# Minibinder design review: TsaE

The target is the tRNA threonylcarbamoyladenosine biosynthesis protein TsaE from a Saprospiraceae bacterium.

Target sequence: MESDLTFYARESDLDSVAKNILDKMLPPAILLLYGEMGAGKTTFTKAICRALGCEDEASSPSFSIISIYNTSHKLYGIKQVVHMDLFRLRSSAELRELGMEEYLFGDYFCIVEWPDLIKPLLKEQEFVELCIEVQNPELRVFHLKK

Starting binder sequence: NDKREFRSAAEERAYRREVHRRLVDLQYAAQRALKSGDLTEEEARREFFRRFLEIMGGAPTPRERRRAAFLFRIVLAQ

Computed backbone of the complex, before any changes:
Amino acid sequence: MESDLTFYARESDLDSVAKNILDKMLPPAILLLYGEMGAGKTTFTKAICRALGCEDEASSPSFSIISIYNTSHKLYGIKQVVHMDLFRLRSSAELRELGMEEYLFGDYFCIVEWPDLIKPLLKEQEFVELCIEVQNPELRVFHLKK
Amino acid sequence: NDKREFRSAAEERAYRREVHRRLVDLQYAAQRALKSGDLTEEEARREFFRRFLEIMGGAPTPRERRRAAFLFRIVLAQ
């Protein structure tokens, strides 16, 4: 029963949760990240980046949508992290112009916020899902579905 | 592809932009063929993968097949 796991976290717990999730999700290297606005998706993305030894943003091939970070630790063989935020996309037609498949299927660890438009375009074995639920202002519940 | 060598970062970026442009054009061509009825879905998929491989310059790897399938699914979602 490794398909669904639950973690409870305050902000001080995020680094530990990030490490646990990385240990459990690889392979595959696509993380679909769900949660309402303000749930902590970007804060958690930073925790993943810290666990992988990411430094400053290396490049942003699609301004404010796709960002690439180099890692210093090379844990799990991961050399680069790609963060995608699809919040502003309204239809699958807009996906055509992004070139995101180069990153989804390259040698990257991909974190995709607001992934609803792309989930149907992926095979189930290609991704892991993480949902961040706000239980109260200081506590988040992380639901990992692998 | 990992074996391609570039003389500069600018040359690499230009190459990646051109590949992207060709893949976008390929998707529009597939969409038109499907909407006009000129090709069935199976025929359009086969032609799409063939043209994708020409653009990428090589025999398909499992990675390239997943990329092509993803792009074609975007076409089908229209």

All structures and outcomes here come from computation, not from experiment.

1. The first variant changes V to L at position 19, in the binder's first helix, and predicted target engagement is comparable to that of the parent, the best design so far. Neither side chain keeps a contact with the target, which probably explains the tolerance. Binder R66 newly touches target E126, but the starting design remains the parent.

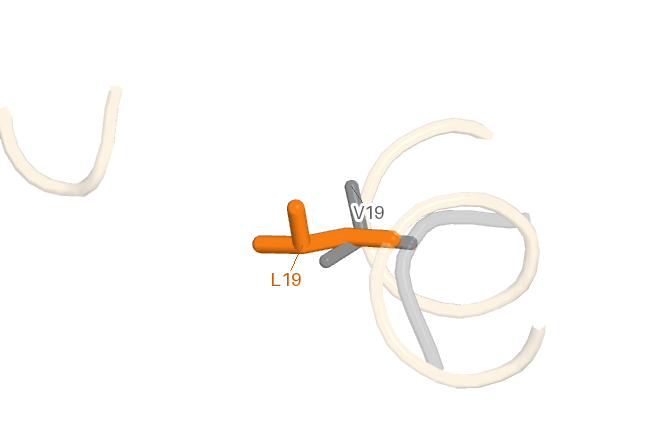
V to L at position 19, with the old side chain gray and the new one orange; target residues, blue in close-ups, are too distant to appear here. The close-ups each come from a single predicted structure, whose polar contacts are dashed; a bond that most other predictions lack is treated as absent in the text.

2. Changing D to S at position 2, L to W at position 23 and R to K at position 66 makes the predicted interaction weaker. Position 2 stays off the target, position 23 still only grazes target E101, and K66 still rests against target F105. Binder R67, however, loses its salt bridge to target E101. That may be the cost, though no single edit can be blamed.

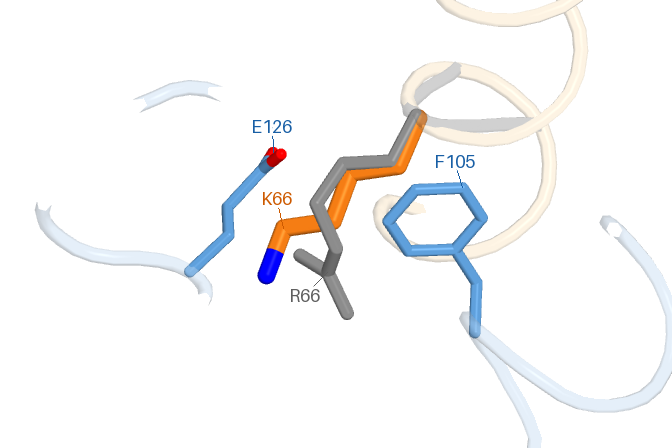
R to K at position 66, beside target F105 and E126.

3. With R to L at position 66 and A to Y at position 77, both in the third helix, the binder is expected to grip about as tightly as the parent. L66 keeps the contact with target F105, and the larger Y77 reaches target L121. Binder R73 gains a salt bridge to target E126, while binder Q78 stops packing against target A93 and R96. Gains and losses may cancel, and neither edit is kept.

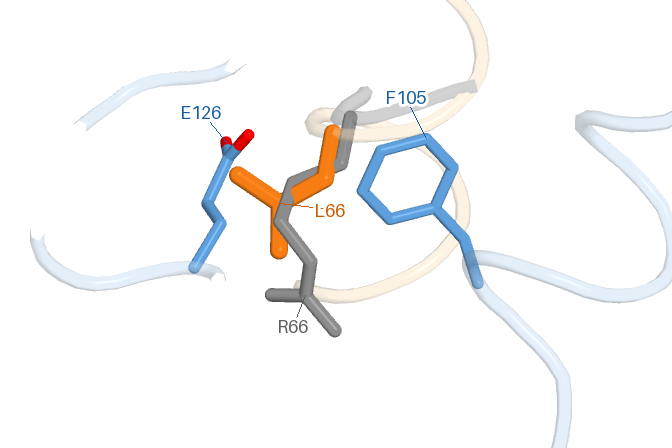
R to L at position 66, with target F105 and E126.

4. Edits of R to I at position 63, R to Y at position 67 and A to P at position 77 sharply reduce predicted engagement, and the binder cannot be placed reliably. In the parent, R63 and R67 pair with target D107 and E101 respectively, and both lie against target F105. Removing two salt bridges and putting proline into a helix are each plausible causes, but this variant cannot separate them.

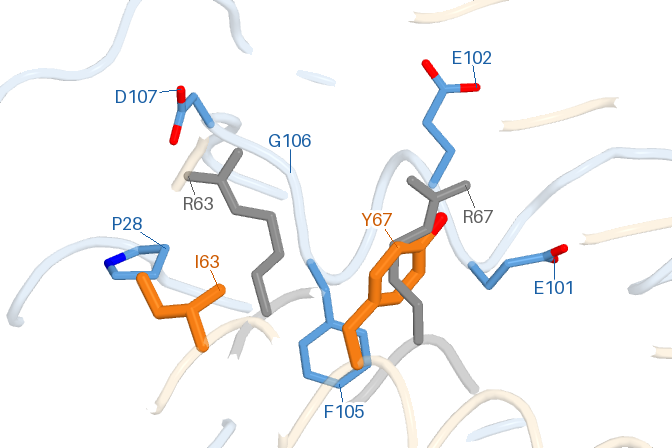
R to Y at position 67 and R to I at position 63, near target E101, E102, F105 and D107.

5. Changing R to N at position 66, R to K at position 73 and V to I at position 75 leaves the predicted interaction about as strong. N66 hydrogen-bonds to target K123 and E126, whereas K73 lacks the arginine's hydrogen bond to the backbone of target L121. Binder Q78 also loses its bond to target S92. This looks like an even trade of polar contacts, and the parent stays.

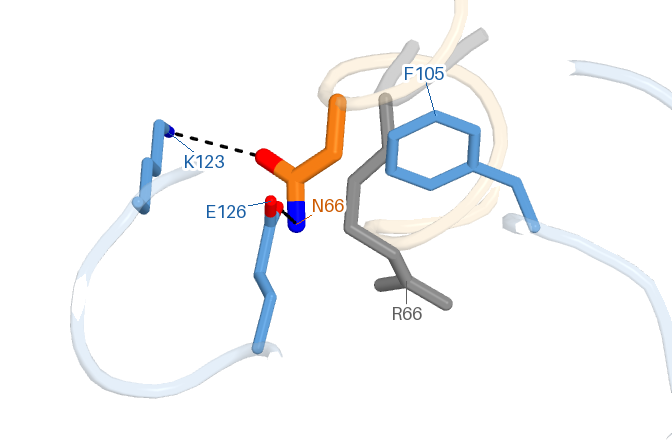
R to N at position 66, among target F105, K123 and E126.

6. With Q to E at position 31 and P to I at position 60, the binder is predicted to grip more tightly. On the first helix, a hydrogen bond from position 31 to target R96 becomes a salt bridge, as glutamate adds a complementary charge at the same reach. That is a plausible source of the gain. However, loop position 60 could act without touching the target, and binder R66 also gains a salt bridge to target E126. Both edits carry forward.

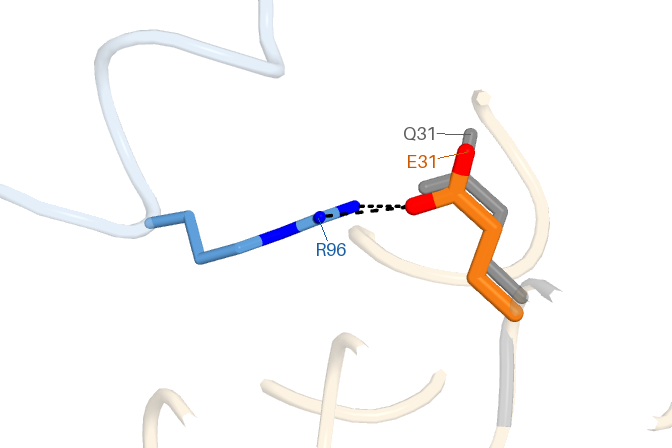
Q to E at position 31, beside target R96.

7. Edits of Q to R at position 27, F to D at position 70 and Q to E at position 78 greatly reduce predicted engagement, leaving no trustworthy bound arrangement. The parent's F70 nestles among target L104, F105, L121 and L122, a nonpolar patch where a charged aspartate would be costly to bury. R27 might also repel target R96, and E78 alters a residue that bonds to target S92, so the cause may be shared.

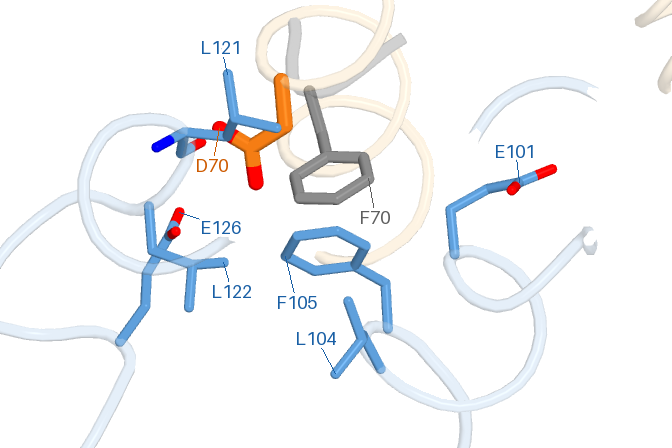
F to D at position 70, overlaid on the parent's pose, with target L104, F105, L121 and L122.

8. Changing R to F at position 16 and H to N at position 20 makes the predicted interaction much weaker. Phenylalanine cannot replace the salt bridge from R16 to target E102. The shorter N20 loses histidine's hydrogen bond to the backbone of target E97 and only brushes G99 and E101. Binder I74 also leaves target L95. The two first-helix polar contacts appear important, at least as a pair.

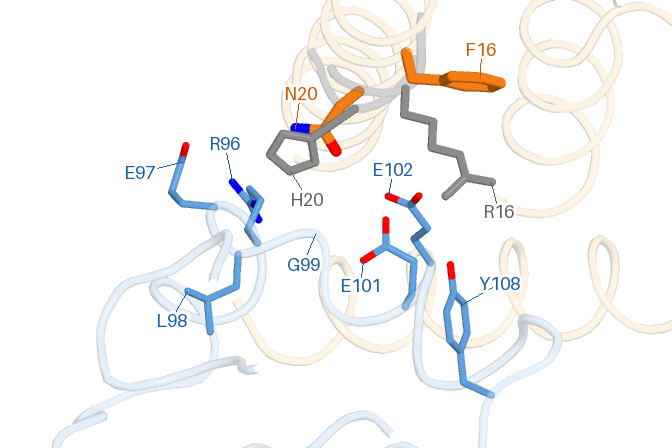
R to F at position 16 and H to N at position 20, near target E97, G99, E101 and E102.

9. With R to L at position 67, F to R at position 70 and L to F at position 71, the binder is expected to hold far less tightly, and its placement becomes uncertain. All three original residues touch target E101. The edits remove the charge that pairs with it and direct another charge at the nonpolar patch, which probably mismatches both surfaces.

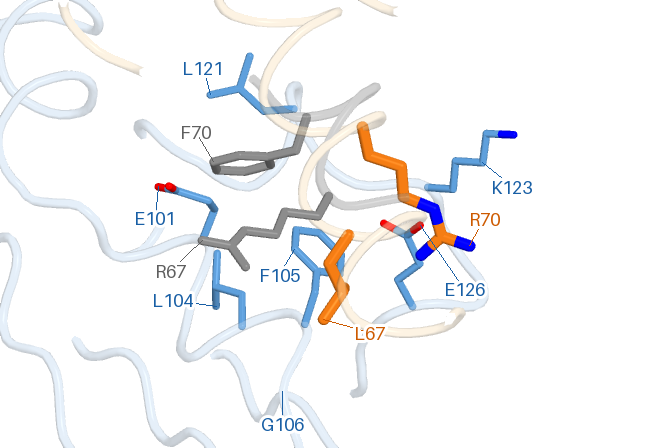
F to R at position 70 and R to L at position 67, overlaid on the parent's pose, with target E101, L104, F105 and L121.

10. The single edit of Q to I at position 27 improves predicted engagement. Both side chains lie against target R96, but isoleucine may offer a better nonpolar surface for the arginine's hydrocarbon stem. Binder E31 and I74 now pack against R96 too, while binder V24 shifts to target E97. The gain comes despite loss of the salt bridge from binder R66 to target E126, and this variant becomes the parent.

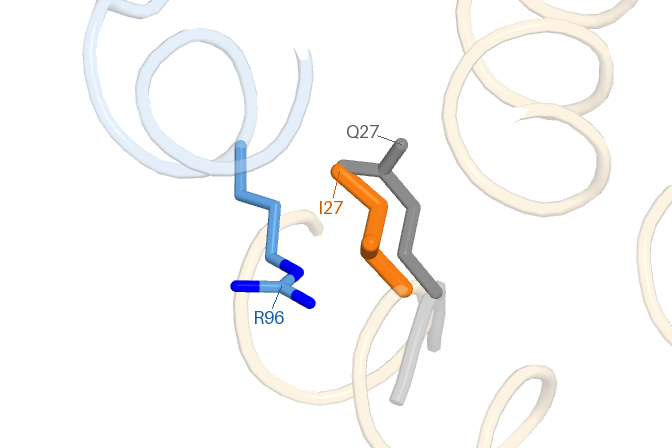
Q to I at position 27, next to target R96.

11. Changing R to D at position 22, E to V at position 41 and M to F at position 56 weakens the predicted interaction. These sites on the first and second helices have no lasting target contact before or after. Yet binder R63 loses both its packing and its backbone hydrogen bond with target F105, suggesting an indirect effect on how the helices sit.

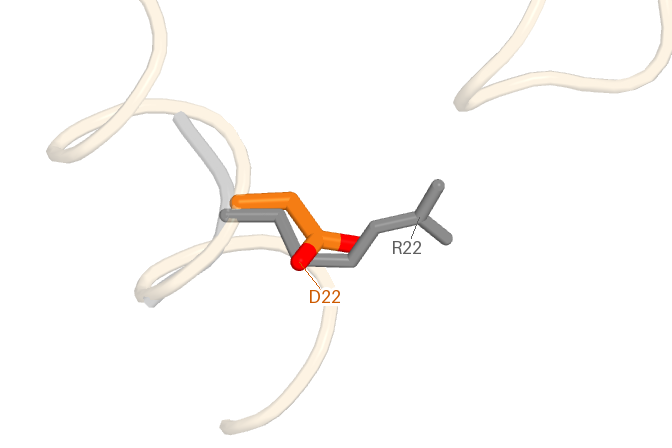
R to D at position 22, with no target residue near enough to draw.

12. With E to D at position 11, the modelled grip is about as tight as the parent's. The edit preserves the charge at a first-helix site that does not engage the target, and the contacts are unchanged. It is not kept.

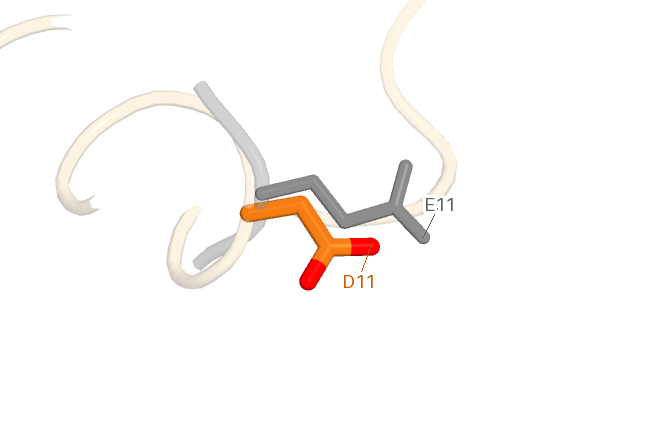
E to D at position 11, with no target residue in range.

13. Edits of K to G at position 3 and D to A at position 38 leave predicted engagement comparable. Both are loop sites off the interface. Binder R63 loses its hydrogen bond to the backbone of target F105 but still packs there, which suggests the bond is dispensable. The parent is unchanged.

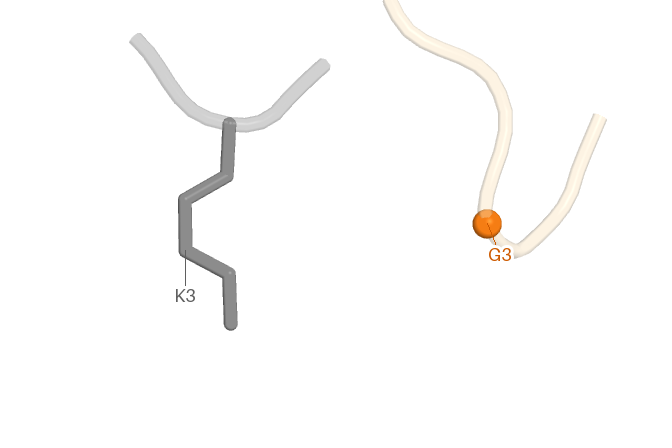
K to G at position 3, with the parent overlaid on the variant's pose and no target residue nearby.

14. Changing R to D at position 32, T to N at position 40 and L to E at position 53 strengthens the predicted interaction. The sites lie in the first helix, a loop and the second helix, and none holds a target contact in either form. The only contact change is loss of that same R63 hydrogen bond, so the contacts do not explain the gain. All three edits carry forward.

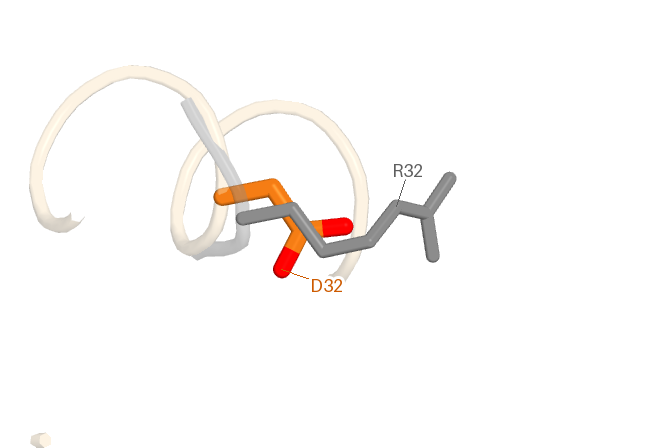
R to D at position 32, with no target residue close enough to show.

15. With Y to H at position 28 and E to D at position 31, the binder is predicted to grip less tightly. Y28 lies against target R96 and E97 and hydrogen-bonds to E97, whereas the smaller histidine scarcely reaches either. D31 keeps the salt bridge to R96, but binder K35 now brings a like charge close to that arginine, and binder Q78 loses its hydrogen bonds to target S92 and R96. Either shortened side chain may be responsible.

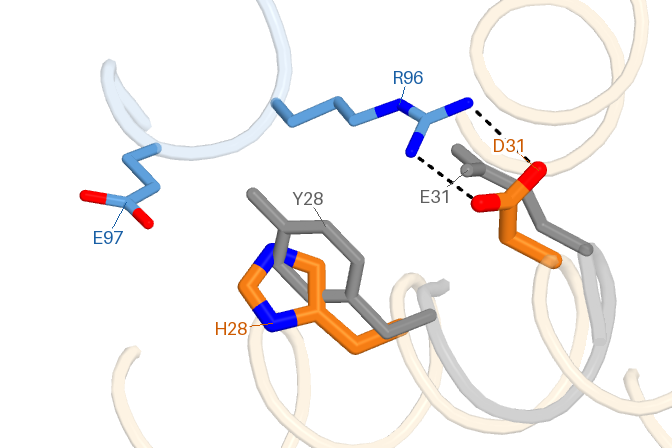
Y to H at position 28 and E to D at position 31, with target R96 and E97.

16. The single edit of F to L at position 70 greatly reduces predicted engagement. In the parent, the ring touches target M100, E101, L104, F105, I118, L121 and L122, while leucine reaches only F105 and L121. Hydrophobicity alone seems insufficient, and the patch probably needs the ring's size and shape.

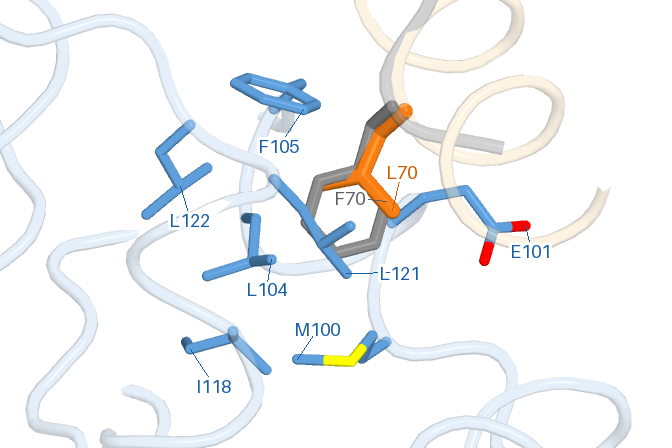
F to L at position 70, among target M100, E101, L104, F105, I118, L121 and L122.

The best design is variant 14, which is predicted to bind far better than the start. It combines Q to I at position 27, Q to E at position 31, R to D at position 32, T to N at position 40, L to E at position 53 and P to I at position 60.

Final binder sequence: NDKREFRSAAEERAYRREVHRRLVDLIYAAEDALKSGDLNEEEARREFFRRFEEIMGGAITPRERRRAAFLFRIVLAQ

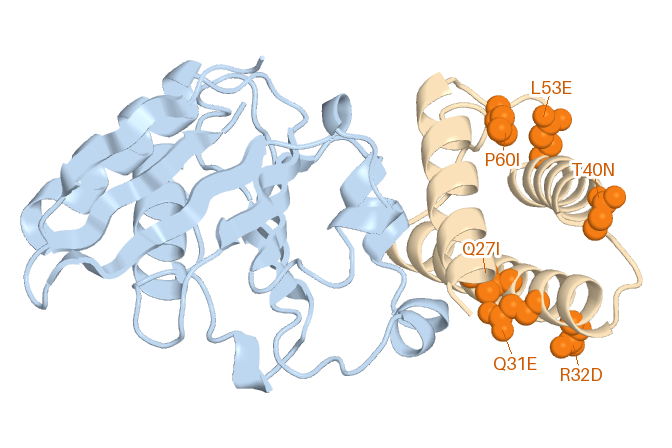
The final complex, with the target pale blue, the binder pale orange and side chains that differ from the start shown as orange spheres.

On the binder's third helix, the predictions favor phenylalanine at position 70, filling the nonpolar patch around target L104, F105, L121 and L122. They also favor keeping binder R16, R63 and R67 opposite target E102, D107 and E101 respectively, and binder H20 against the backbone of target E97, although the evidence for these comes from combined edits.

Around target R96, the predictions favor nonpolar isoleucine at binder position 27. With less certainty, they favor glutamate at 31 for the salt bridge and tyrosine at 28, which also reaches target E97. Binder Q78 adds hydrogen bonds here but is never edited alone. Binder position 66 looks more permissive, since variants carrying leucine or asparagine hold level, though one carrying lysine does not.

The predictions argue against shrinking or charging position 70, stripping the arginines that face the target's acidic residues, and shortening positions 28 and 31 together. Proline in the third helix is also suspect. Positions away from the interface cannot be assumed neutral, because grouped edits there move predicted binding in both directions.